Mutating an antibody Fv against 4-hydroxybenzoyl-CoA thioesterase

Target, 4-hydroxybenzoyl-CoA thioesterase from Pseudomonadota: MENAGVETLRGVVHPWFCDSMGHMSVQHQMPLLDNAVYHLLGEFGPVTEVVGDRRLGWADVRHEIQYLHELVAGDLLVLRSGLVSVGRSSLRHRTAMVRRSDGRVCTIMEGVTVRFDLDARVSIPLTDEHRARAAGLMLPSLPQSQ

Starting Fv, numbered sequentially along each chain: VH: EVKLLESGPGLVQPSQTLSLTCTVSGFSGEFYTDSWVRQPPGKGLEWIAAIRVDGGKSYNSALKSRLSINRDTSKSQVFLKMNSLQTEDTAIYFCTRLDLPWAVWYWGPGTMVTVSS VL: DIQMTQSPPSLSASLGDKVTITCQASQDIKIFLAWYQQKPGKAPRQLIRYASSLALGTPSRFSGSGSGRDFSFSISNVASEDIASYYCLQWYNGYTFGAGTKLEIK

In silico complex, binder last:
């Protein structure tokens, strides 16, 4: 079962996103990547919710980012995101920042995000509903687990 | 399920033009590149032409003067033409589609093209 | 065109060995490198994406590493079903296969 992930953001490289060399700076890429993760998590329901007297959400544990091609003012961006694996409390996910004009992947982020009790500040297990929703978000290159 | 299928003439004579068609089904991605790859008998893989989703084309520089790649998106088909065939153009010709965001290649089974008198 | 220098051209291993194949690019290709397995009469099968990420269904005994210009592909615990030819492919700018490595079991 192969899945192309979901579109999590569209954007534009505005001139004020660019550094003195005319390329989109890392500091302006991060907000787009973060927004994309929020939209991916939104596939699981409200990103923050209240259950009883507790606030539940998500916490980022790790990001690994590869900057592969330069982006310049006027470039149109499409971000696509999906899941690499699903743990007991965690989602390993990948987001591709794609230049729309030629489909080139310009930035890749892999991250680990955990289901989180915002008040107690601890990770908590994913629910069966989370796992059911995750199945439709799995990317084709799932790693084999030991 | 994504499927690619090449079709072509099988046997052609030297100096003629090769025409190949690749038909793609079951693919739903937005950003992709289609390519033709050949493999002469007992030899390695040789990339020969590509066409991107935006219609941009690239060709193996050693073969460029003889090649043309085109696409009909309404029929999900990719075409290769190769002029001035010679016997060394005998090979299995594969089509392949790259799903760009995820770096997933889908391959056809290939079609044998024999160039001989 | 970007050139890919793959070595060795052939390799003989015993069952259970670890083998390593290398590819060197003529210029920086970042992580835009894939590794393929091909058995006689079959289409190539992708094993590795983006230099080090396993493709769907690739056994964990396969691995890839590297970035920039120098890349390695390894098979740990070689099995009889690993008899095949292996190719690297760069796709940073254009597309270039390495010349291939034929793996045999002795």
């Amino acid at each position: 079962m192969e899945n192309a992930g979901v579109e999590t953001l569209r954007g534009v490289v505005h001139p004020w996103f660019c550094d003195s060399m005319g390329h989109m700076s890392v500091q302006h890429q991060m907000p787009l990547l973060d927004n994309a993760v929020y939209h991916l998590l939104g596939e699981f329901g409200p990103v923050t919710e209240v259950v009883g007297d507790r606030r539940l959400g998500w916490a980022d544990v790790r990001h690994e980012i590869q900057y592969l091609h330069e982006l310049v003012a006027g470039d149109l961006l499409v971000l696509r995101s999906g899941l690499v694996s699903v743990g007991r409390s965690s989602l390993r996910h990948r987001t591709a920042m794609v230049r729309r004009s030629d489909g080139r992947v310009c930035t890749i982020m892999e991250g680990v995000t955990v289901r989180f009790d915002l008040d107690a500040r601890v990770s908590i297990p994913l629910t069966d509903e989370h796992r059911a929703r995750a199945a439709g978000l799995m990317l084709p290159s799932l790693p084999q687990s030991q | 399920e994504v499927k690619l299928l090449e079709s072509g003439p099988g046997l052609v004579q030297p100096s003629q033009t090769l025409s190949l068609t690749c038909t793609v089904s079951g693919f739903s991605g937005e950003f992709y590149t289609d390519s033709w790859v050949r493999q002469p008998p007992g030899k390695g893989l040789e990339w020969i032409a590509a066409i991107r989703v935006d219609g941009g084309k690239s060709y193996n520089s050693a073969l460029k003067s003889r090649l043309s790649i085109n696409r009909d998106t309404s029929k999900s088909q990719v075409f290769l033409k190769m002029n001035s065939l010679q016997t060394e153009d005998t090979a299995i010709y594969f089509c392949t589609r790259l799903d760009l965001p995820w770096a997933v290649w889908y391959w056809g089974p290939g079609t044998m093209v024999t160039v001989s008198s | 065109d970007i050139q890919m220098t793959q070595s060795p051209p052939s390799l003989s291993a015993s069952l259970g060995d670890k083998v390593t194949i290398t590819c060197q690019a003529s210029q920086d290709i970042k992580i835009f490198l894939a590794w393929y397995q091909q058995k006689p009469g079959k289409a190539p099968r992708q094993l590795i994406r983006y230099a080090s990420s396993l493709a769907l269904g690739t056994p964990s005994r396969f691995s890839g590493s590297g970035s920039g210009r120098d890349f390695s592909f390894s098979i740990s615990n070689v099995a009889s079903e690993d008899i095949a030819s292996y190719y690297c492919l760069q796709w940073y700018n254009g597309y270039t296969f390495g010349a291939g490595t034929k793996l045999e079991i002795k």

All structures and binding effects described here were inferred by computation, and none was observed experimentally.

Design 1. Under light Y92D, the interface was predicted to be neither stronger nor weaker. In CDR-L3, the tyrosine had packed against target H69 and made a backbone hydrogen bond to target R104. Aspartate kept the bond and gave up the packing, while heavy S28 gained contact with target M1 and light R45 with target Q144. The ring was apparently dispensable, or its loss was offset. The starting Fv remained the baseline.

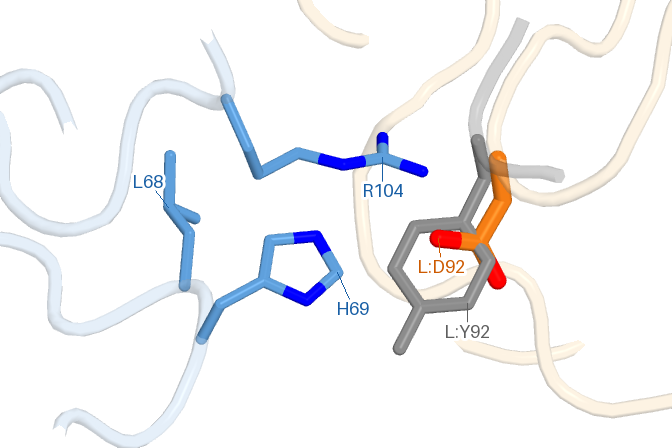
Light Y92D beside target L68, H69 and R104, with the old side chain gray, the new one orange and target residues blue. The close-ups each come from a single predicted structure, whose polar contacts are dashed; some don't hold up in repeat predictions, and the text doesn't count them.

Design 2. Versus the baseline, heavy R52I was predicted to bind far worse. The CDR-H2 arginine had only grazed target D102, yet with isoleucine the complex could not be modelled reliably. A positive charge near that aspartate may have mattered, or the arginine may have supported its own loop; so light a contact did not settle the question.

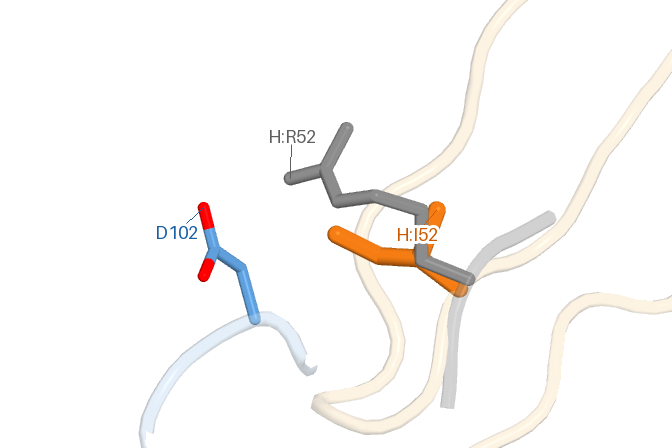
Heavy R52I near target D102.

Design 3. With heavy L100Q, the Fv was expected to bind more tightly. The CDR-H3 leucine had simply rested on target G103. Glutamine kept that packing and added hydrogen bonds to the backbone of target D102 and G103, suggesting that this loop offered polar groups a hydrocarbon could not use. Heavy D54 also gained contact with target D102 and light S53 hydrogen-bonded to target R94, although heavy W102 drew away from target A4 and R94. This design became the baseline.

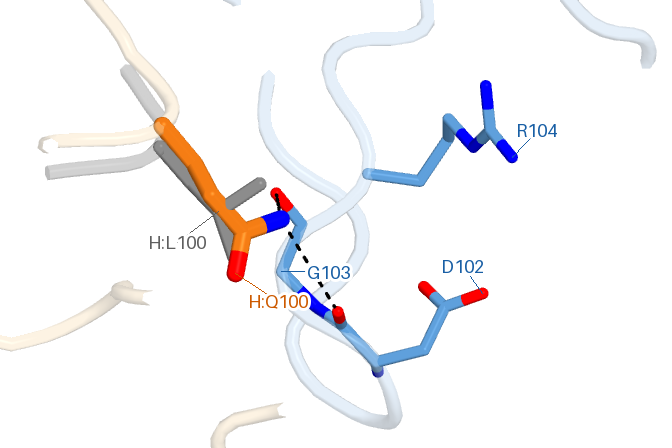
Heavy L100Q with target D102, G103 and R104.

Design 4. The computed effect of heavy V104L on binding was unfavorable. The CDR-H3 valine had lain at the edge of contact with target P140 and L142. The longer leucine packed on both, and heavy W102 regained target A4. These added hydrophobic contacts did not explain the decline, and valine was kept.

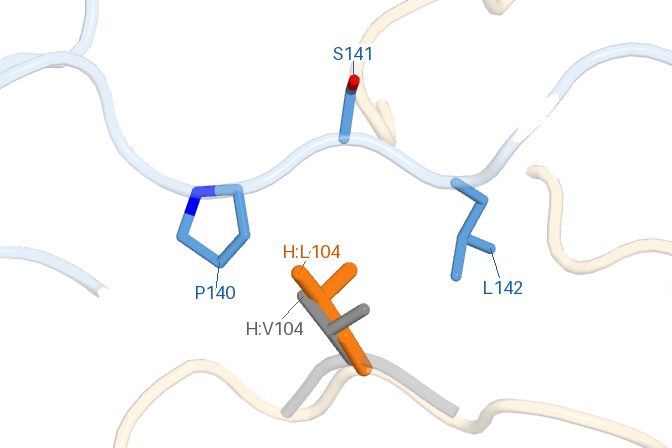
Heavy V104L with target P140, S141 and L142.

Design 5. Under light A55D, the modelled interface became stronger. The CDR-L2 alanine had packed on target L142, in the C-terminal tail. Aspartate preserved that contact, extended it to target S141 and hydrogen-bonded to the L142 backbone. A short carboxylate is a good acceptor for a backbone NH, which plausibly helped secure the tail. The mutation joined heavy L100Q in the baseline.

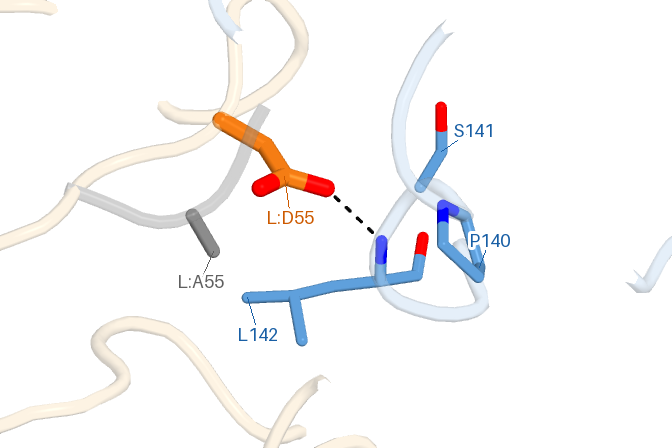
Light A55D with target P140, S141 and L142.

Design 6. Compared with the baseline, heavy G29F bound far worse in the prediction. The CDR-H1 glycine had made no consistent contact, whereas phenylalanine packed on target A4 and R80. The loop may have needed the backbone freedom of glycine, or the ring may have intruded beside heavy W102, which also used target R80. Glycine stayed.

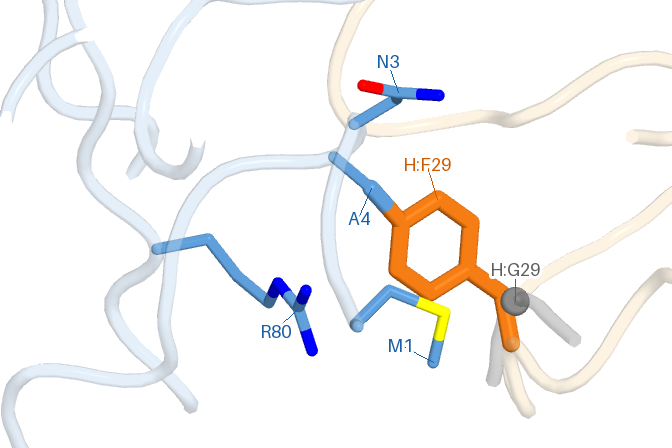
Heavy G29F with target M1, N3, A4 and R80.

Design 7. Heavy W102F was predicted to hold the target more loosely. The CDR-H3 tryptophan had packed on target R80, S81, L139 and P140, spanning a strand and the tail. Phenylalanine lost P140 but picked up target A4, R94 and A96, and heavy P101 reached target R80. Along the tail, heavy V104 lost target P143, while light D55 lost target S141 and its hydrogen bond to L142. The smaller ring seemed to favor the strands at the tail's expense, and tryptophan was retained.

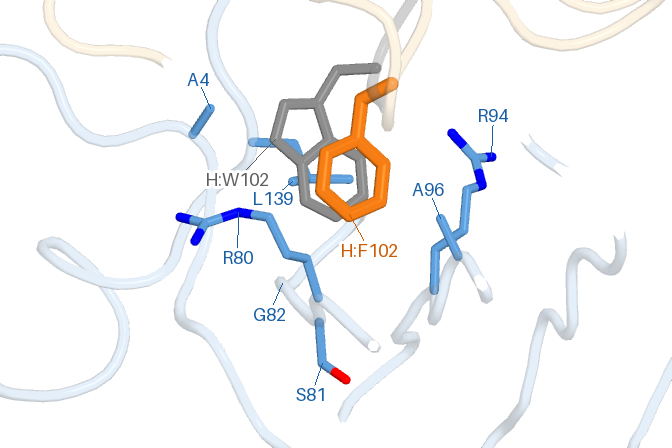
Heavy W102F among target A4, R80, S81, R94, A96 and L139.

Design 8. For heavy Y106S, the predicted effect on binding was strongly unfavorable. The CDR-H3 tyrosine had packed on target P143, a common pairing of an aromatic face with a proline ring. With serine, no dependable binding pose emerged. The small side chain presumably could not supply that surface, and the baseline stood.

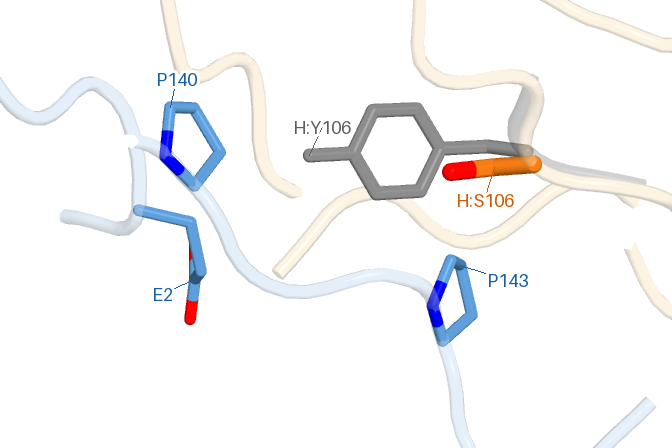
Heavy Y106S, laid onto the earlier design's pose, with target E2, P140 and P143.

Design 9. Under light W91R, the computed interface became much weaker. The CDR-L3 tryptophan had merely brushed target R104, and arginine made no lasting contact. Elsewhere, heavy Q100 lost its hydrogen bond to target D102, light R49 lost its bond to target P140, and light Q46 left target L142. Such scattered losses suggested that the tryptophan supported the binding site from within, though repulsion from target R104 was also possible. The mutation was dropped.

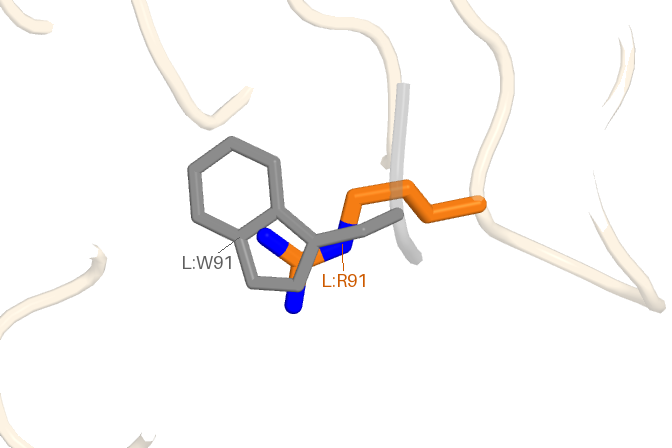
Light W91R, with no target residue close enough to be drawn.

Design 10. Relative to the baseline, heavy D54Y was expected to bind about equally well. The CDR-H2 aspartate had been only marginally in touch with target S101 and D102, and tyrosine packed on S101. Trading a charge for a ring to so little effect suggested a tolerant, peripheral position. Aspartate was kept.

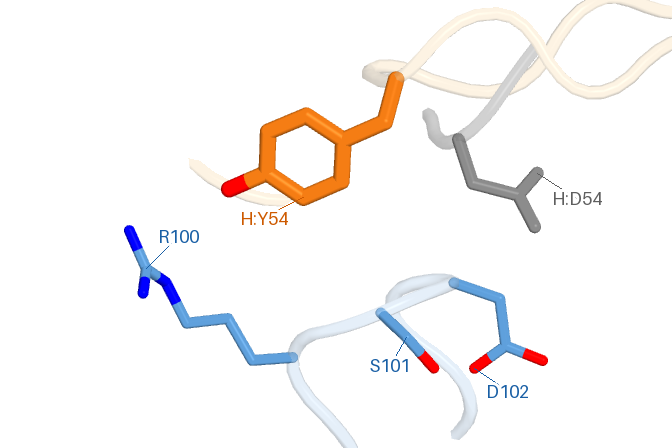
Heavy D54Y with target R100, S101 and D102.

Design 11. With heavy S28F, the Fv was predicted to bind much as the baseline did. The CDR-H1 serine had skimmed target M1 and N3, and phenylalanine settled against M1. Chain ends are often mobile, so packing on this one may have been worth little. The baseline did not change.

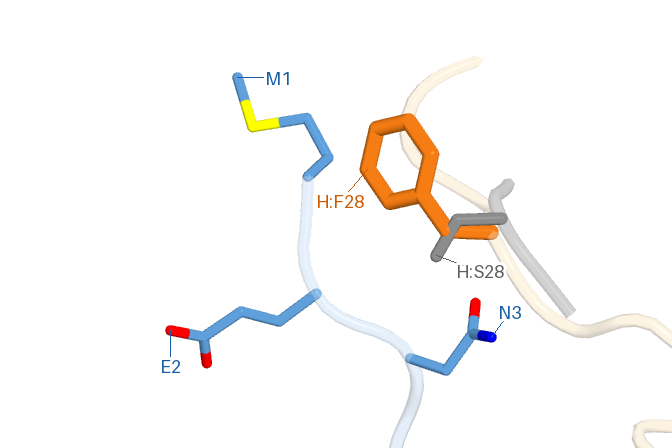
Heavy S28F with target M1, E2 and N3.

Design 12. The modelled effect of light D55K on binding was highly unfavorable. Aspartate had packed on target S141 and L142 and hydrogen-bonded to the L142 backbone. Lysine maintained none of this, although neighboring light L56 came to touch target S141. A long, positive side chain cannot accept a hydrogen bond and may also have fitted poorly where alanine had been tolerated. Aspartate stayed.

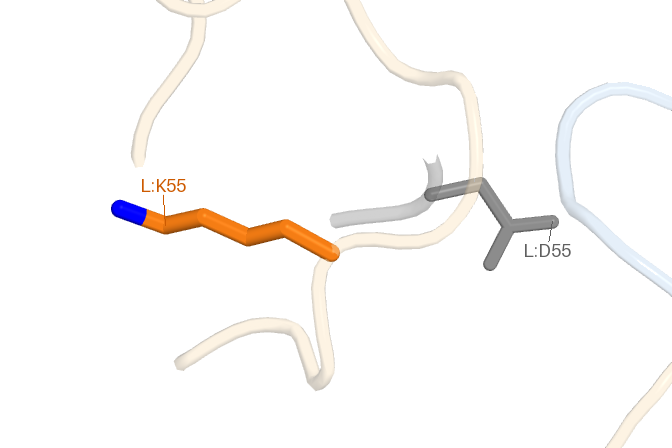
Light D55K, with the old binder laid onto the new pose and no target residue close enough to be drawn.

Design 13. Under heavy W102S, the interface was predicted to be far weaker. Replacing the tryptophan that lay against target R80, S81, L139 and P140 left no trustworthy model of the complex. Together with the milder decline for phenylalanine, this suggested that the site needed a broad side chain, with the indole the best of those tried.

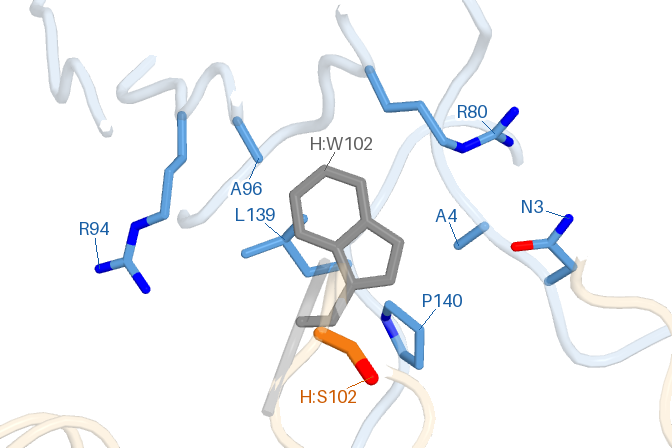
Heavy W102S, laid onto the earlier design's pose, with target A4, R80, R94, A96, L139 and P140.

Design 14. Against the baseline, light S53D was computed to bind better. By this stage the CDR-L2 serine had only a faint contact with target R94. Aspartate formed a salt bridge with it, and this pairing of opposite charges was the likely source of the gain. The mutation was carried into the baseline alongside heavy L100Q and light A55D.

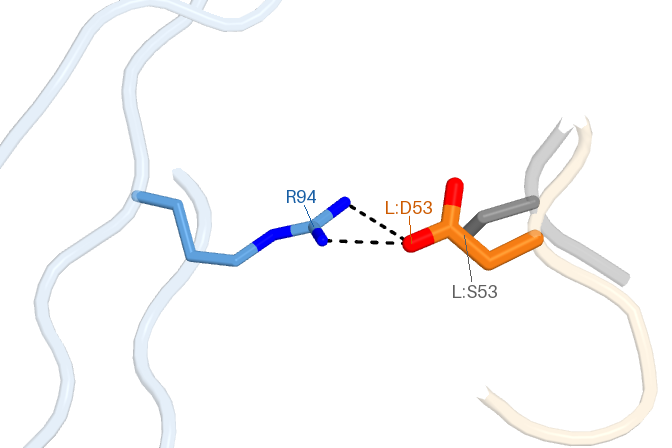
Light S53D with target R94.

Design 15. Heavy Y106L was expected to grip the target far more loosely. Unlike tyrosine, leucine made no stable contact with target P143. Heavy V104 also lost P143, while heavy R52 and D54 parted from target D102 and S101, respectively. Since neither serine nor leucine could substitute, the position appeared to need the reach and flat face of a ring, beyond hydrophobicity alone. Tyrosine remained.

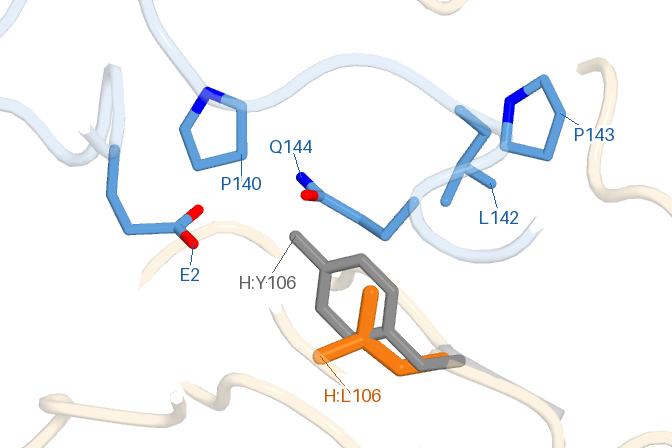
Heavy Y106L with target P140, L142, P143 and Q144.

Design 16. For heavy P101L, the effect on binding was predicted to be unfavorable. The CDR-H3 proline had packed on target V98. Leucine contacted target R80 instead, and heavy D54 lost target S101. Proline restricts the backbone, so it may also have helped position its neighbors, heavy Q100 and W102. It was retained.

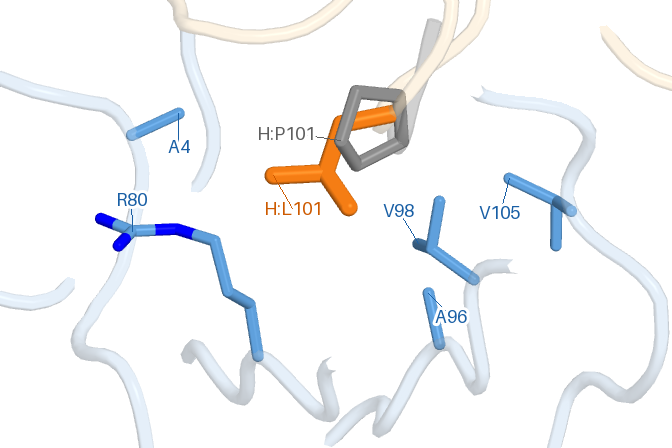
Heavy P101L with target R80, A96, V98 and V105.

Design 17. Under heavy S28T, the modelled interface became much weaker. Serine packed on target M1 in this baseline, whereas threonine had no persistent contact. Heavy R52, D54 and V104 also lost target D102, S101 and L142, respectively. Bulk alone was an unlikely cause, since phenylalanine had been tolerated on an earlier baseline. Branching near the backbone may have disturbed the loop, but the contacts did not account for so large an effect. Serine was kept.

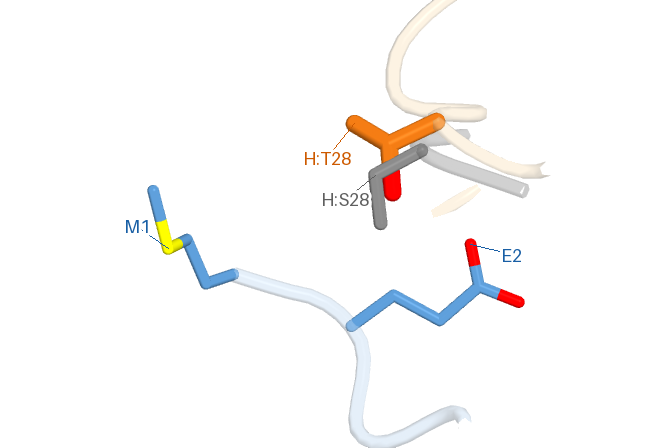
Heavy S28T with target M1 and E2.

The best design overall was design 14, which combined heavy L100Q with light S53D+A55D. It was predicted to bind far better than the starting Fv, and its interface was modelled with confidence.

Final Fv: VH: EVKLLESGPGLVQPSQTLSLTCTVSGFSGEFYTDSWVRQPPGKGLEWIAAIRVDGGKSYNSALKSRLSINRDTSKSQVFLKMNSLQTEDTAIYFCTRLDQPWAVWYWGPGTMVTVSS VL: DIQMTQSPPSLSASLGDKVTITCQASQDIKIFLAWYQQKPGKAPRQLIRYASDLDLGTPSRFSGSGSGRDFSFSISNVASEDIASYYCLQWYNGYTFGAGTKLEIK

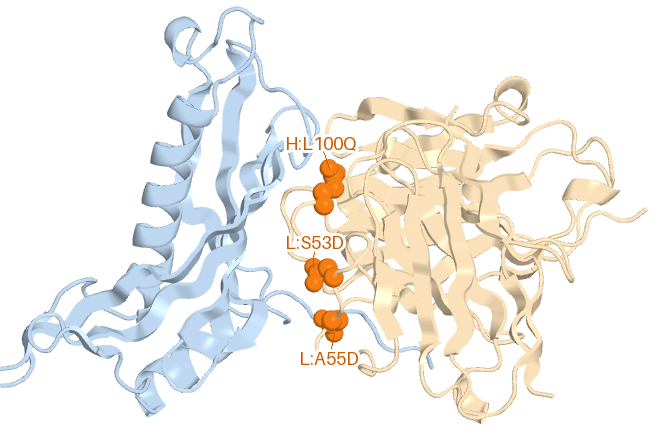
The whole final complex, with the target pale blue, the binder pale orange and the side chains that differ from the start as orange spheres.

For this target, the predictions favored aromatic anchors supplemented by well-placed polar groups. The anchors were a tryptophan at heavy 102, against target R80, S81, L139 and P140, and a tyrosine at heavy 106, against target P143. The polar groups were a glutamine at heavy 100 for the backbone of target D102 and G103, an aspartate at light 55 for the backbone of target L142, and an aspartate at light 53 for the charge of target R94.

The predictions also favored keeping heavy G29, R52, P101 and V104 and light W91, even where direct contact was slight or absent. Heavy F31 on the patch around target V78 and V98, heavy E30 paired with target R10, and light I31, F32 and Y50 on target L68, H69 and I108 contributed further contacts, but were never varied. Heavy 54 and light 92 each tolerated the one substitution tried, and heavy 28 accepted phenylalanine but not threonine.

The changes to avoid, on this computed evidence, were shrinking either aromatic anchor, placing a positive charge at light 55 or 91, and adding hydrophobic bulk merely to gain contact. Extra packing at heavy 28, 29, 54 and 104 never improved predicted binding, whereas every improvement came with a new hydrogen bond or salt bridge.